# Reshaping a minibinder against a heavy metal transport protein

The target is a heavy metal transport/detoxification protein from Gammaproteobacteria.

Target sequence: MTLTFDVQNIQCGGCAASIRKGLSEDSRVQDVSVDIEQGRVSVEASEDIRAELAARLTQLGFPEKPAA

Starting binder: SRREEILNAIRAFMRPWFDYVEEELERRGDRRLLRKAKIARREFFRLVERDVDLADEAFERLLETFRDDPEAYREAKGARTVVRNYIARNQ

Folding the sequences together gives this model.
């Protein structure tokens, strides 16, 4: 399933690398894609782990944008 | 502790960040700057592990290391923004 996060603070290629590494530590994560310009993280996961991945993104320095 | 949490977050973010920058420099064949980047990585963690309040000083040294490489300099500025924002939110 595809889980999508609009996050703050994505600035560079190194940011994307840190997100990919940090989220890939969970074995239920099959793929991570980062769109730097849109601030969007897309995760292919084997389970619905949205809450866990959102918390991990916050711990890495990329909290989700507030709802409009 | 709050400081230990901040240090752990800096490690989780910056370790893969440095791996990325070093891989890019290696791909370019820039052995001199790669060597400087490896030294800068060690100095970065020495400072922040001593005191997370030294993060700005650590980034100042990192930016100086990359001052003549626009891509690496921009990467370091981006990393500084992420860490500054994290610290501001968690103090």
């Amino acid at each position: 399933m595809t889980l999508t996060f609009d996050v703050q603070n994505i600035q560079c290629g190194g940011c994307a690398a840190s997100i990919r590494k940090g989220l890939s530590e969970d074995s239920r994560v099959q793929d991570v894609s980062v769109d730097i310009e849109q601030g969007r993280v897309s995760v292919e996961a084997s389970e619905d782990i949205r809450a866990e991945l959102a918390a991990r993104l916050t711990q890495l320095g990329f909290p989700e944008k507030p709802a409009a | 502790s709050r400081r230990e949490e901040i240090l752990n977050a800096i490690r989780a973010f910056m370790r893969p960040w440095f791996d990325y920058v070093e891989e890019e420099l290696e791909r370019r064949g820039d052995r001199r700057l790669l060597r400087k980047a490896k030294i800068a990585r060690r100095e970065f963690f020495r400072l922040v592990e001593r005191d997370v309040d030294l993060a700005d000083e650590a980034f100042e040294r990192l930016l100086e290391t990359f001052r003549d490489d626009p891509e690496a300099y921009r990467e370091a500025k981006g990393a500084r923004t992420v860490v500054r924002n994290y610290i501001a939110r968690n103090q």

Every structure and binding outcome here is computed rather than measured.

## 1. Ala12→Leu + Trp17→Phe

Both changes lie in the binder's helix 1. Ala12 grazes the target's Arg56 and Leu60, while Trp17 rests on target Gly14 and makes a backbone hydrogen bond with Ser18. Under this pair, the interface is predicted to become much weaker than the starting design's. No reliable pose emerges, so we cannot tell which change is responsible.

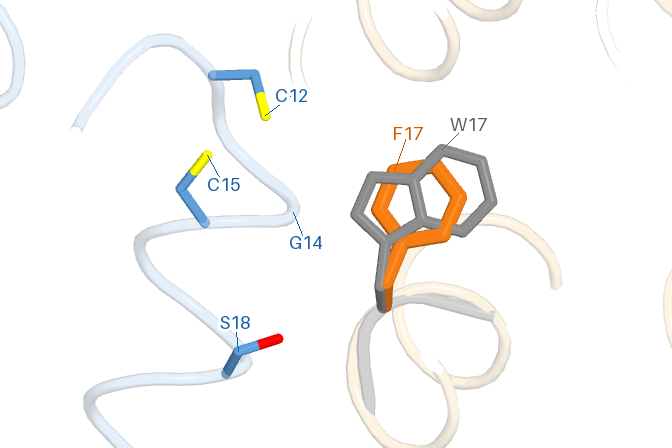
Trp17→Phe near target Cys12, Gly14, Cys15 and Ser18, with the old side chain gray, the new one orange and target residues blue. Here and below, any dashes link polar atoms that lie close in one sampled model; some don't hold up in repeat predictions, and the text doesn't count them.

## 2. Asn8→Glu + Ala12→Leu + Thr81→Ile

Binder Asn8 has no steady partner, Ala12 skims target Arg56 and Leu60, and Thr81, in helix 4, leans on target Gln11. This variant is predicted to bind more avidly than the starting design, and it becomes the current lead, with all three changes carried forward.

Leu12 now packs against Arg56 and Gln59, Ile81 keeps Gln11, and Glu8 still has no lasting contact. Arginine and glutamine have aliphatic stems that a nonpolar side chain can cover, which may explain the gain, though no change is isolated.

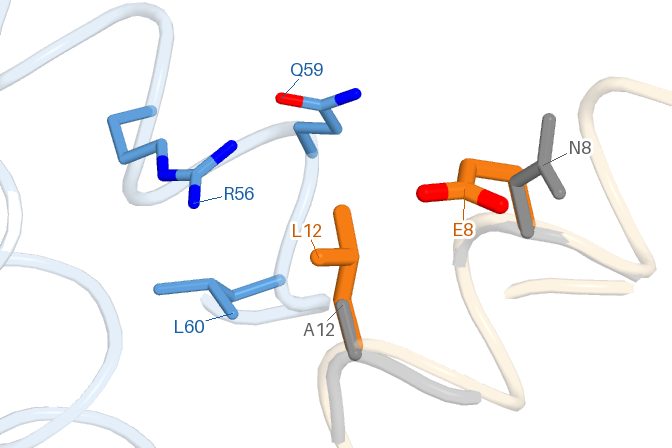
Ala12→Leu and Asn8→Glu, with target Arg56, Gln59 and Leu60.

## 3. Ala9→Pro + Leu12→Ile + Ile81→Asp

Binder Ala9 brushes target Gln59, Leu12 lies against Arg56 and Gln59, and Ile81 against Gln11. Set against the current lead, the predicted affinity comes out far behind.

Pro9 sits more closely on Gln59, but Ile12 shifts to Leu60 and Asp81 hardly reaches Gln11. Proline may distort helix 1, and the other two changes give up useful packing, so any of them could contribute.

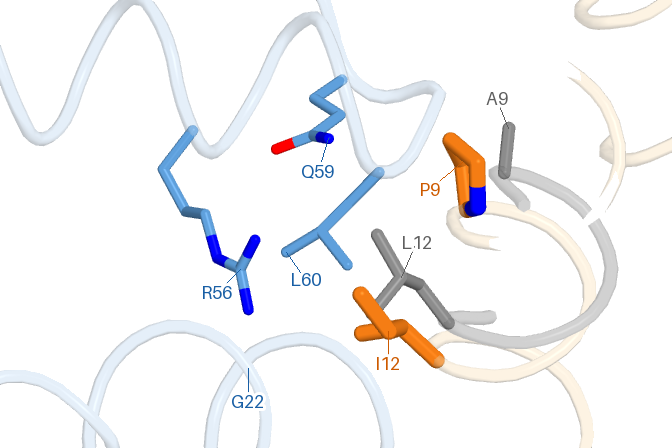
Leu12→Ile and Ala9→Pro, with target Gly22, Arg56, Gln59 and Leu60.

## 4. Glu75→Asp + Ile81→Asn

From the binder's helix 4, Glu75 contacts target Cys12 and Gly13 and hydrogen-bonds to the backbone of Gly13 and Gly14, while Ile81 covers Gln11. Here the prediction is that binding is sharply down.

Asp75 keeps Cys12 and the bond to Gly14 but loses Gly13, and Asn81 trades packing for a hydrogen bond to Gln11. These glycines begin a target helix, where free backbone NH groups welcome a carboxylate. Aspartate, one carbon shorter, probably cannot serve both, although Asn81 may share the blame.

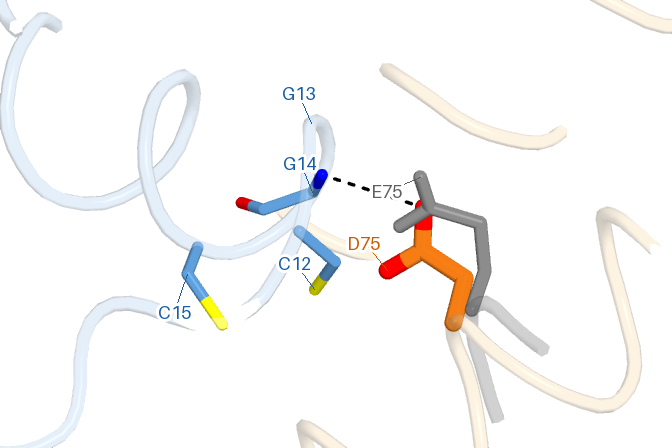
Glu75→Asp, with target Cys12, Gly13, Gly14 and Cys15.

## 5. Pro16→Asn + Trp17→Phe + Glu75→Met

Binder Pro16 sits against target Ser18 and Lys21, Trp17 against Gly14, and Glu75 bonds to the two glycines. The variant's affinity is estimated to be far lower than the current lead's, and the complex has no dependable arrangement. Methionine cannot reproduce the carboxylate's hydrogen bonds, one plausible cause among three.

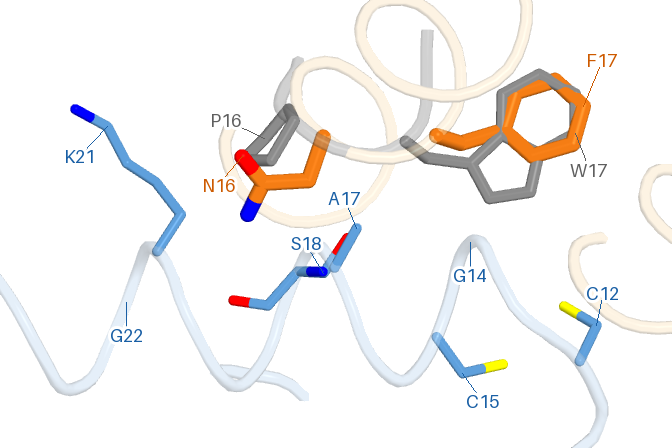
Pro16→Asn and Trp17→Phe laid onto the earlier design's pose, with target Cys12, Gly14, Cys15, Ala17, Ser18, Lys21 and Gly22.

## 6. Leu12→Asn

This time the only change is to binder Leu12, which lies on target Arg56 and Gln59. When it is modeled, the complex is strongly destabilized.

Asn12 makes only glancing contact with Arg56 and Leu60, much as alanine did. Its amide is shaped roughly like leucine's branched tip, but is costly to strip of water without a hydrogen-bond partner. I infer that this spot prefers nonpolar packing.

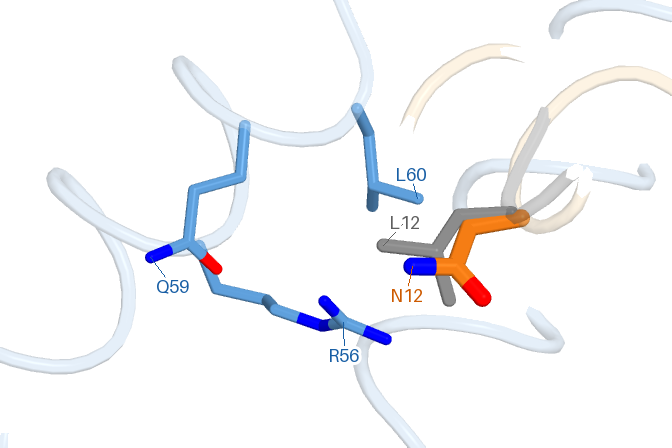
Leu12→Asn, with target Arg56, Gln59 and Leu60.

## 7. Phe13→Tyr + Ile81→Met

Binder Phe13, in helix 1, nestles among target Cys15, Ser18 and Phe62, with a backbone hydrogen bond to Ser18. Ile81 lies on Gln11. Under these changes, the interface is expected to become much weaker, and the binder cannot be placed with confidence. Tyrosine may push a hydroxyl into a largely nonpolar site, but Met81 clouds that reading.

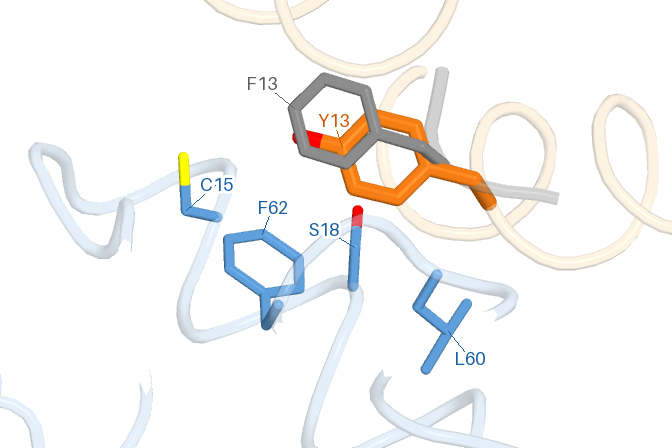
Phe13→Tyr, with target Cys15, Ser18, Leu60 and Phe62.

## 8. Phe13→Tyr + Glu75→Asn

Here the binder ring beside target Cys15 and Phe62 changes along with the glutamate that bonds to Gly13 and Gly14. The variant is predicted to bind far less avidly than the current lead. Again no trustworthy pose appears. Tyr13 recurs, but asparagine also lacks glutamate's charge and reach, so either could be the cause.

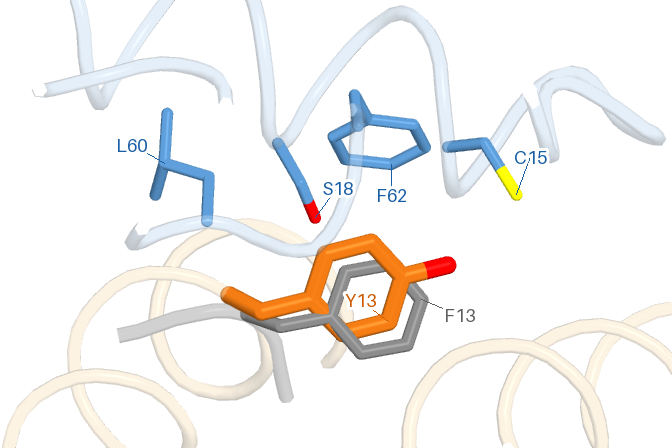
Phe13→Tyr, with target Cys15, Ser18, Leu60 and Phe62.

## 9. Phe13→Tyr + Trp17→Tyr + Tyr20→Leu

These aromatics line one face of the binder's helix 1. Phe13 meets target Cys15, Ser18 and Phe62, Trp17 covers Gly14, and Tyr20 spans Gly13, Gly14 and Ala17. Predicted affinity comes out far behind the current lead's, with no settled binding mode.

Glycine leaves the backbone exposed to broad, flat rings, so shrinking residues 17 and 20 may cost that fit. Tyr13 has now appeared in three poor variants, though never alone.

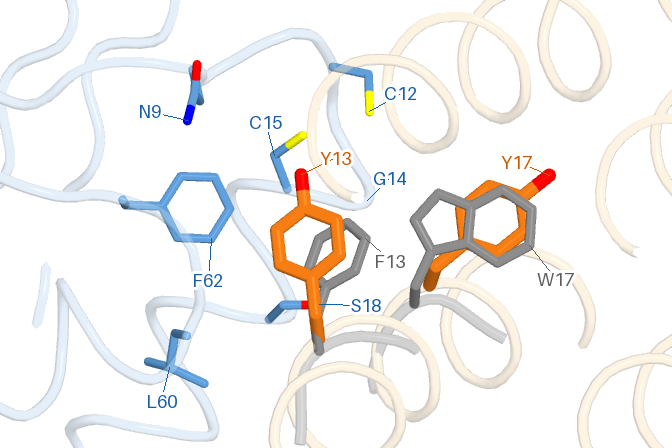
Phe13→Tyr and Trp17→Tyr laid onto the earlier design's pose, with target Asn9, Cys12, Gly14, Cys15, Ser18, Leu60 and Phe62.

## 10. Glu75→Lys + Gly78→Asp

Binder Glu75 bonds to the target's Gly13 and Gly14, and Gly78, a turn along helix 4, just brushes Gln11 and Cys12. The computed call is that binding is steeply down.

With no reliable pose, we have only chemistry to go on. Lysine brings positive charge to the end of a helix that favors negative charge, and Asp78 adds bulk where there may be little room.

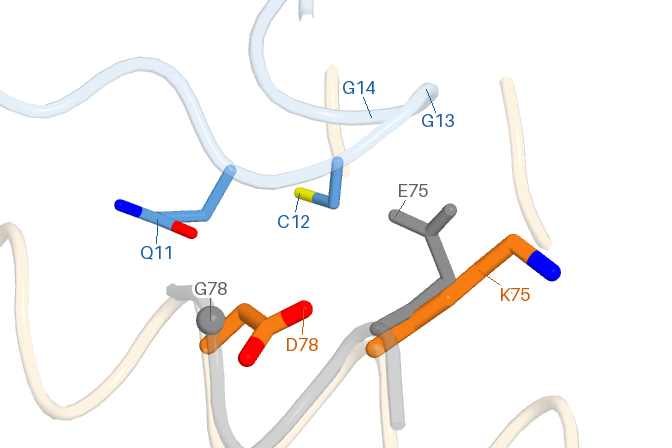
Glu75→Lys and Gly78→Asp, with target Gln11, Cys12, Gly13 and Gly14.

## 11. Leu12→Gln + Pro16→Gln + Tyr86→Thr

Binder Leu12 contacts target Arg56 and Gln59, and Pro16 contacts Ser18 and Lys21. Tyr86, in helix 4, now only skims Thr58, Gln59 and Gly61. Affinity is estimated to be much lower than the current lead's.

Gln12 and Thr86 hold no steady contacts. Gln16 keeps Lys21 and hydrogen-bonds to Ser18, but the backbone bonds from binder Phe13 and Trp17 to that serine disappear. The new bond may displace the old ones, on top of the lost packing.

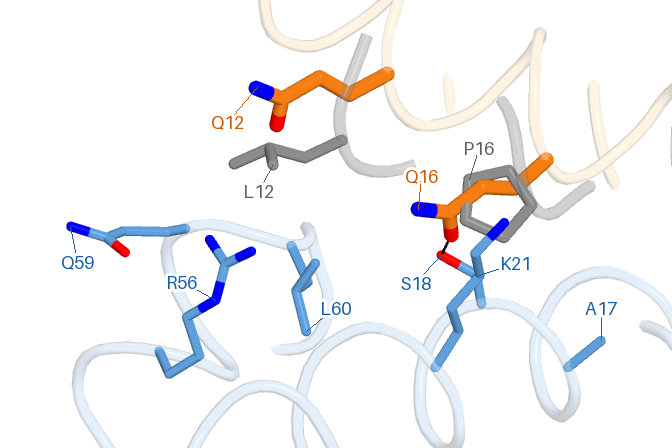
Pro16→Gln and Leu12→Gln, with target Ala17, Ser18, Lys21, Arg56, Gln59 and Leu60.

## 12. Ala9→Gly + Tyr86→Ile

Both binder residues make light contact, Ala9 with target Gln59 and Tyr86 with Thr58, Gln59 and Gly61. When the pair is modeled, the complex is stabilized, and this variant takes over as the current lead.

Gly9 still only grazes Gln59, whereas Ile86 settles onto Leu60 and Gly61. Nearby, binder Asn85 loses its hydrogen bond to target Asn9 and comes to rest on Pro63. A compact hydrophobic side chain probably seats better here than tyrosine, though Gly9 may also contribute.

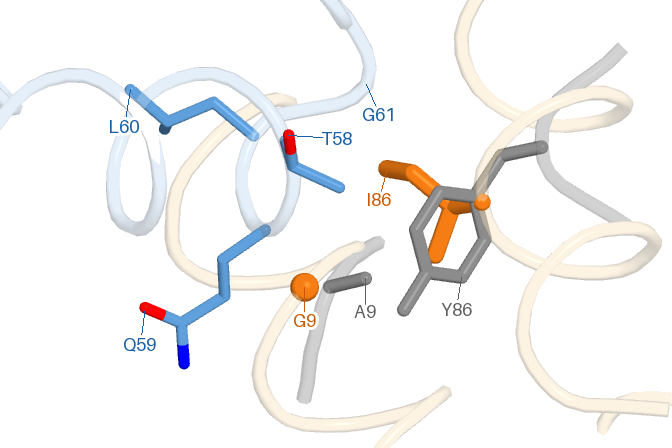
Tyr86→Ile and Ala9→Gly, with target Thr58, Gln59, Leu60 and Gly61.

## 13. Leu12→Phe + Glu75→Leu + Arg89→Pro

Binder Leu12 lies on target Arg56 and Gln59, Glu75 bonds to the glycines, and Arg89, late in helix 4, rests on Pro63. Under these changes, the predicted interface becomes far weaker, leaving no credible pose. Leu75 cannot accept side-chain hydrogen bonds, Phe12 may be too bulky, and proline could disrupt the helix end; their effects cannot be separated.

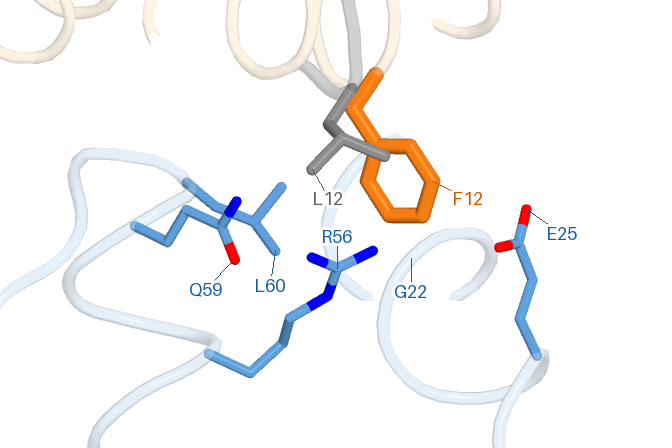
Leu12→Phe, with target Gly22, Glu25, Arg56, Gln59 and Leu60.

## 14. Trp17→Phe

Binder Trp17, which covers target Gly14 and bonds through its backbone to Ser18, now changes alone. The variant is expected to bind less avidly than the current lead.

Phe17 keeps both interactions, so the contacts do not explain the loss. Perhaps the larger indole covers the glycine more fully. The drop is milder than in variants 1 and 5, which included this change on different backgrounds.

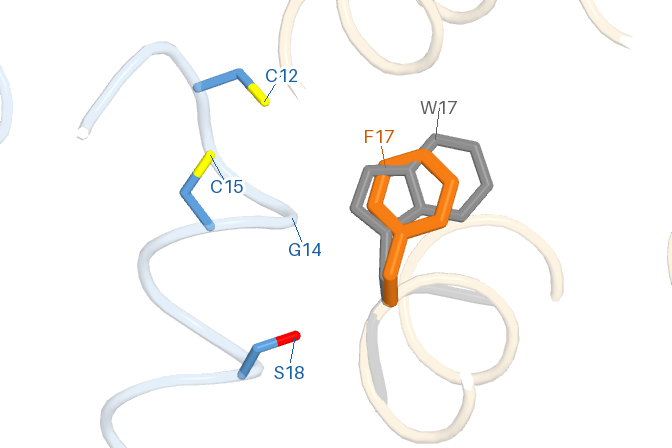
Trp17→Phe, with target Cys12, Gly14, Cys15 and Ser18.

## 15. Phe13→Trp

This single change enlarges the binder ring lodged among target Cys15, Ser18 and Phe62. Predicted affinity comes out far behind the current lead's, and no convincing pose is found. Together with the tyrosine variants, this suggests a site with little room beyond a phenyl ring.

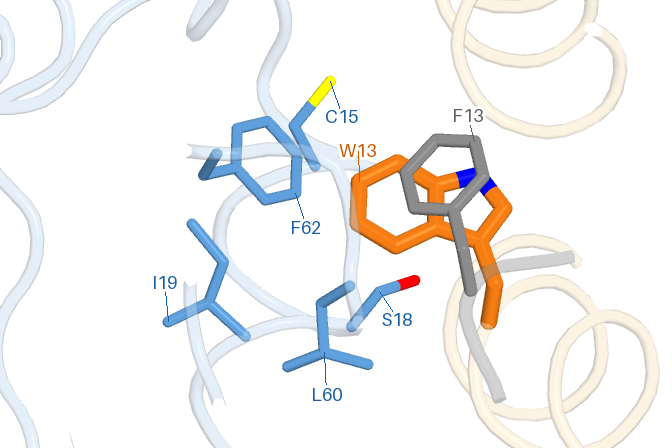
Phe13→Trp, with target Cys15, Ser18, Ile19, Leu60 and Phe62.

## 16. Asn85→Thr

Binder Asn85, in helix 4, rests on target Pro63, having lost its bond to Asn9 in variant 12. The computed call is that binding is up, and Thr85 joins the current lead.

Threonine restores a hydrogen bond to Asn9 while packing against both Gly61 and Pro63. This change stands alone, so it earns the credit. A hydroxyl paired with a methyl seems well suited to a spot with both polar and nonpolar neighbors.

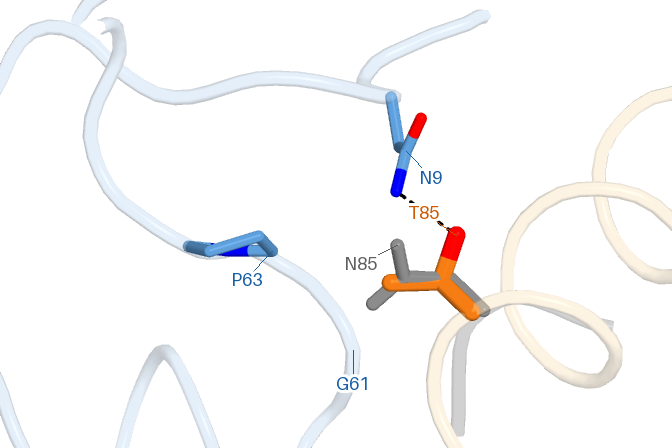
Asn85→Thr, with target Asn9, Gly61 and Pro63.

## 17. Arg89→Lys

Binder Arg89 now lies across target Thr58 and Pro63. With lysine, affinity is estimated to be close to the current lead's, and the lead keeps its arginine. Lys89 touches the same two residues, suggesting that a long, positively charged side chain serves here with or without a guanidinium group.

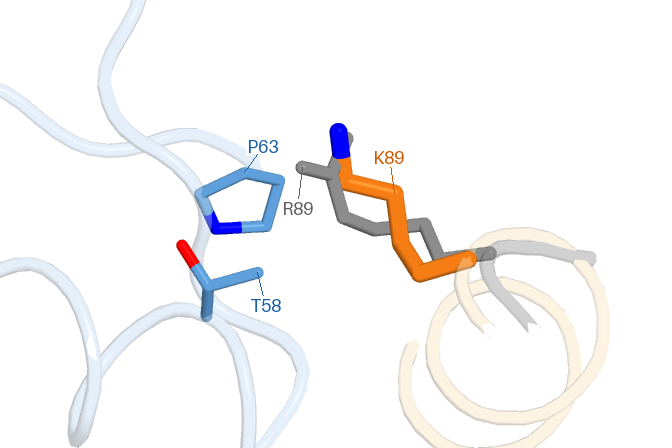
Arg89→Lys, with target Thr58 and Pro63.

## 18. Phe13→Leu + Glu75→Thr

Binder Phe13 contacts target Cys15, Ser18 and Phe62, while Glu75 contacts Cys12 and bonds to both glycines. When these changes are modeled, the complex is greatly destabilized.

Leu13 retains Phe62 and the backbone bond to Ser18 but no longer packs against Cys15 or Ser18. Thr75 keeps only Cys12, and binder Ile81 loses a contact with target Asn9. Both replacements look too small for their roles, though their shares of the loss are unknown.

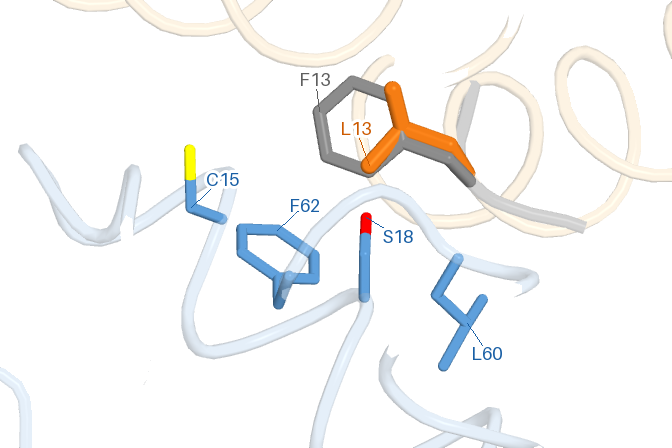
Phe13→Leu, with target Cys15, Ser18, Leu60 and Phe62.

## What this target wants

The best design is variant 16, carrying Asn8→Glu + Ala9→Gly + Ala12→Leu + Thr81→Ile + Asn85→Thr + Tyr86→Ile. It is predicted to bind far better than the starting design, with a confidently modeled interface.

Final binder: SRREEILEGIRLFMRPWFDYVEEELERRGDRRLLRKAKIARREFFRLVERDVDLADEAFERLLETFRDDPEAYREAKGARIVVRTIIARNQ

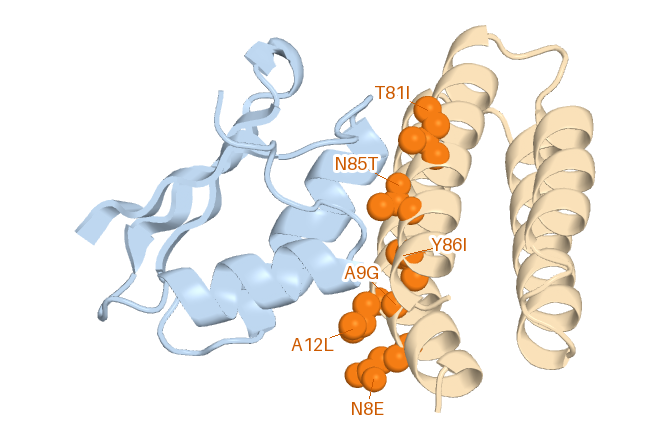
The final complex, target pale blue and binder pale orange, with side chains that differ from the start as orange spheres.

On the binder's helix 1, the predictions favor leucine at 12 against target Gln59, and phenylalanine at 13 among Cys15, Ser18 and Phe62. Tryptophan at 17 is preferred over phenylalanine for covering target Gly14. Pro16 and Tyr20 complete this face, though neither was changed alone, and the backbone bonds from residues 13 and 17 to target Ser18 appear worth preserving.

On helix 4, they favor glutamate at 75, long enough to bond to the backbone of target Gly13 and Gly14; every variant replacing it fared much worse, always alongside other changes. Threonine at 85 bridges target Asn9, Gly61 and Pro63. Isoleucines at 81 and 86, each adopted with other changes, cover target Asn9 and Gln11, and Leu60 and Gly61, respectively. Position 89 takes arginine or lysine.

The predictions argue against a polar amide at binder position 12, a larger ring at 13, a shorter, neutral or positive side chain at 75, and trading close packing for a new hydrogen bond.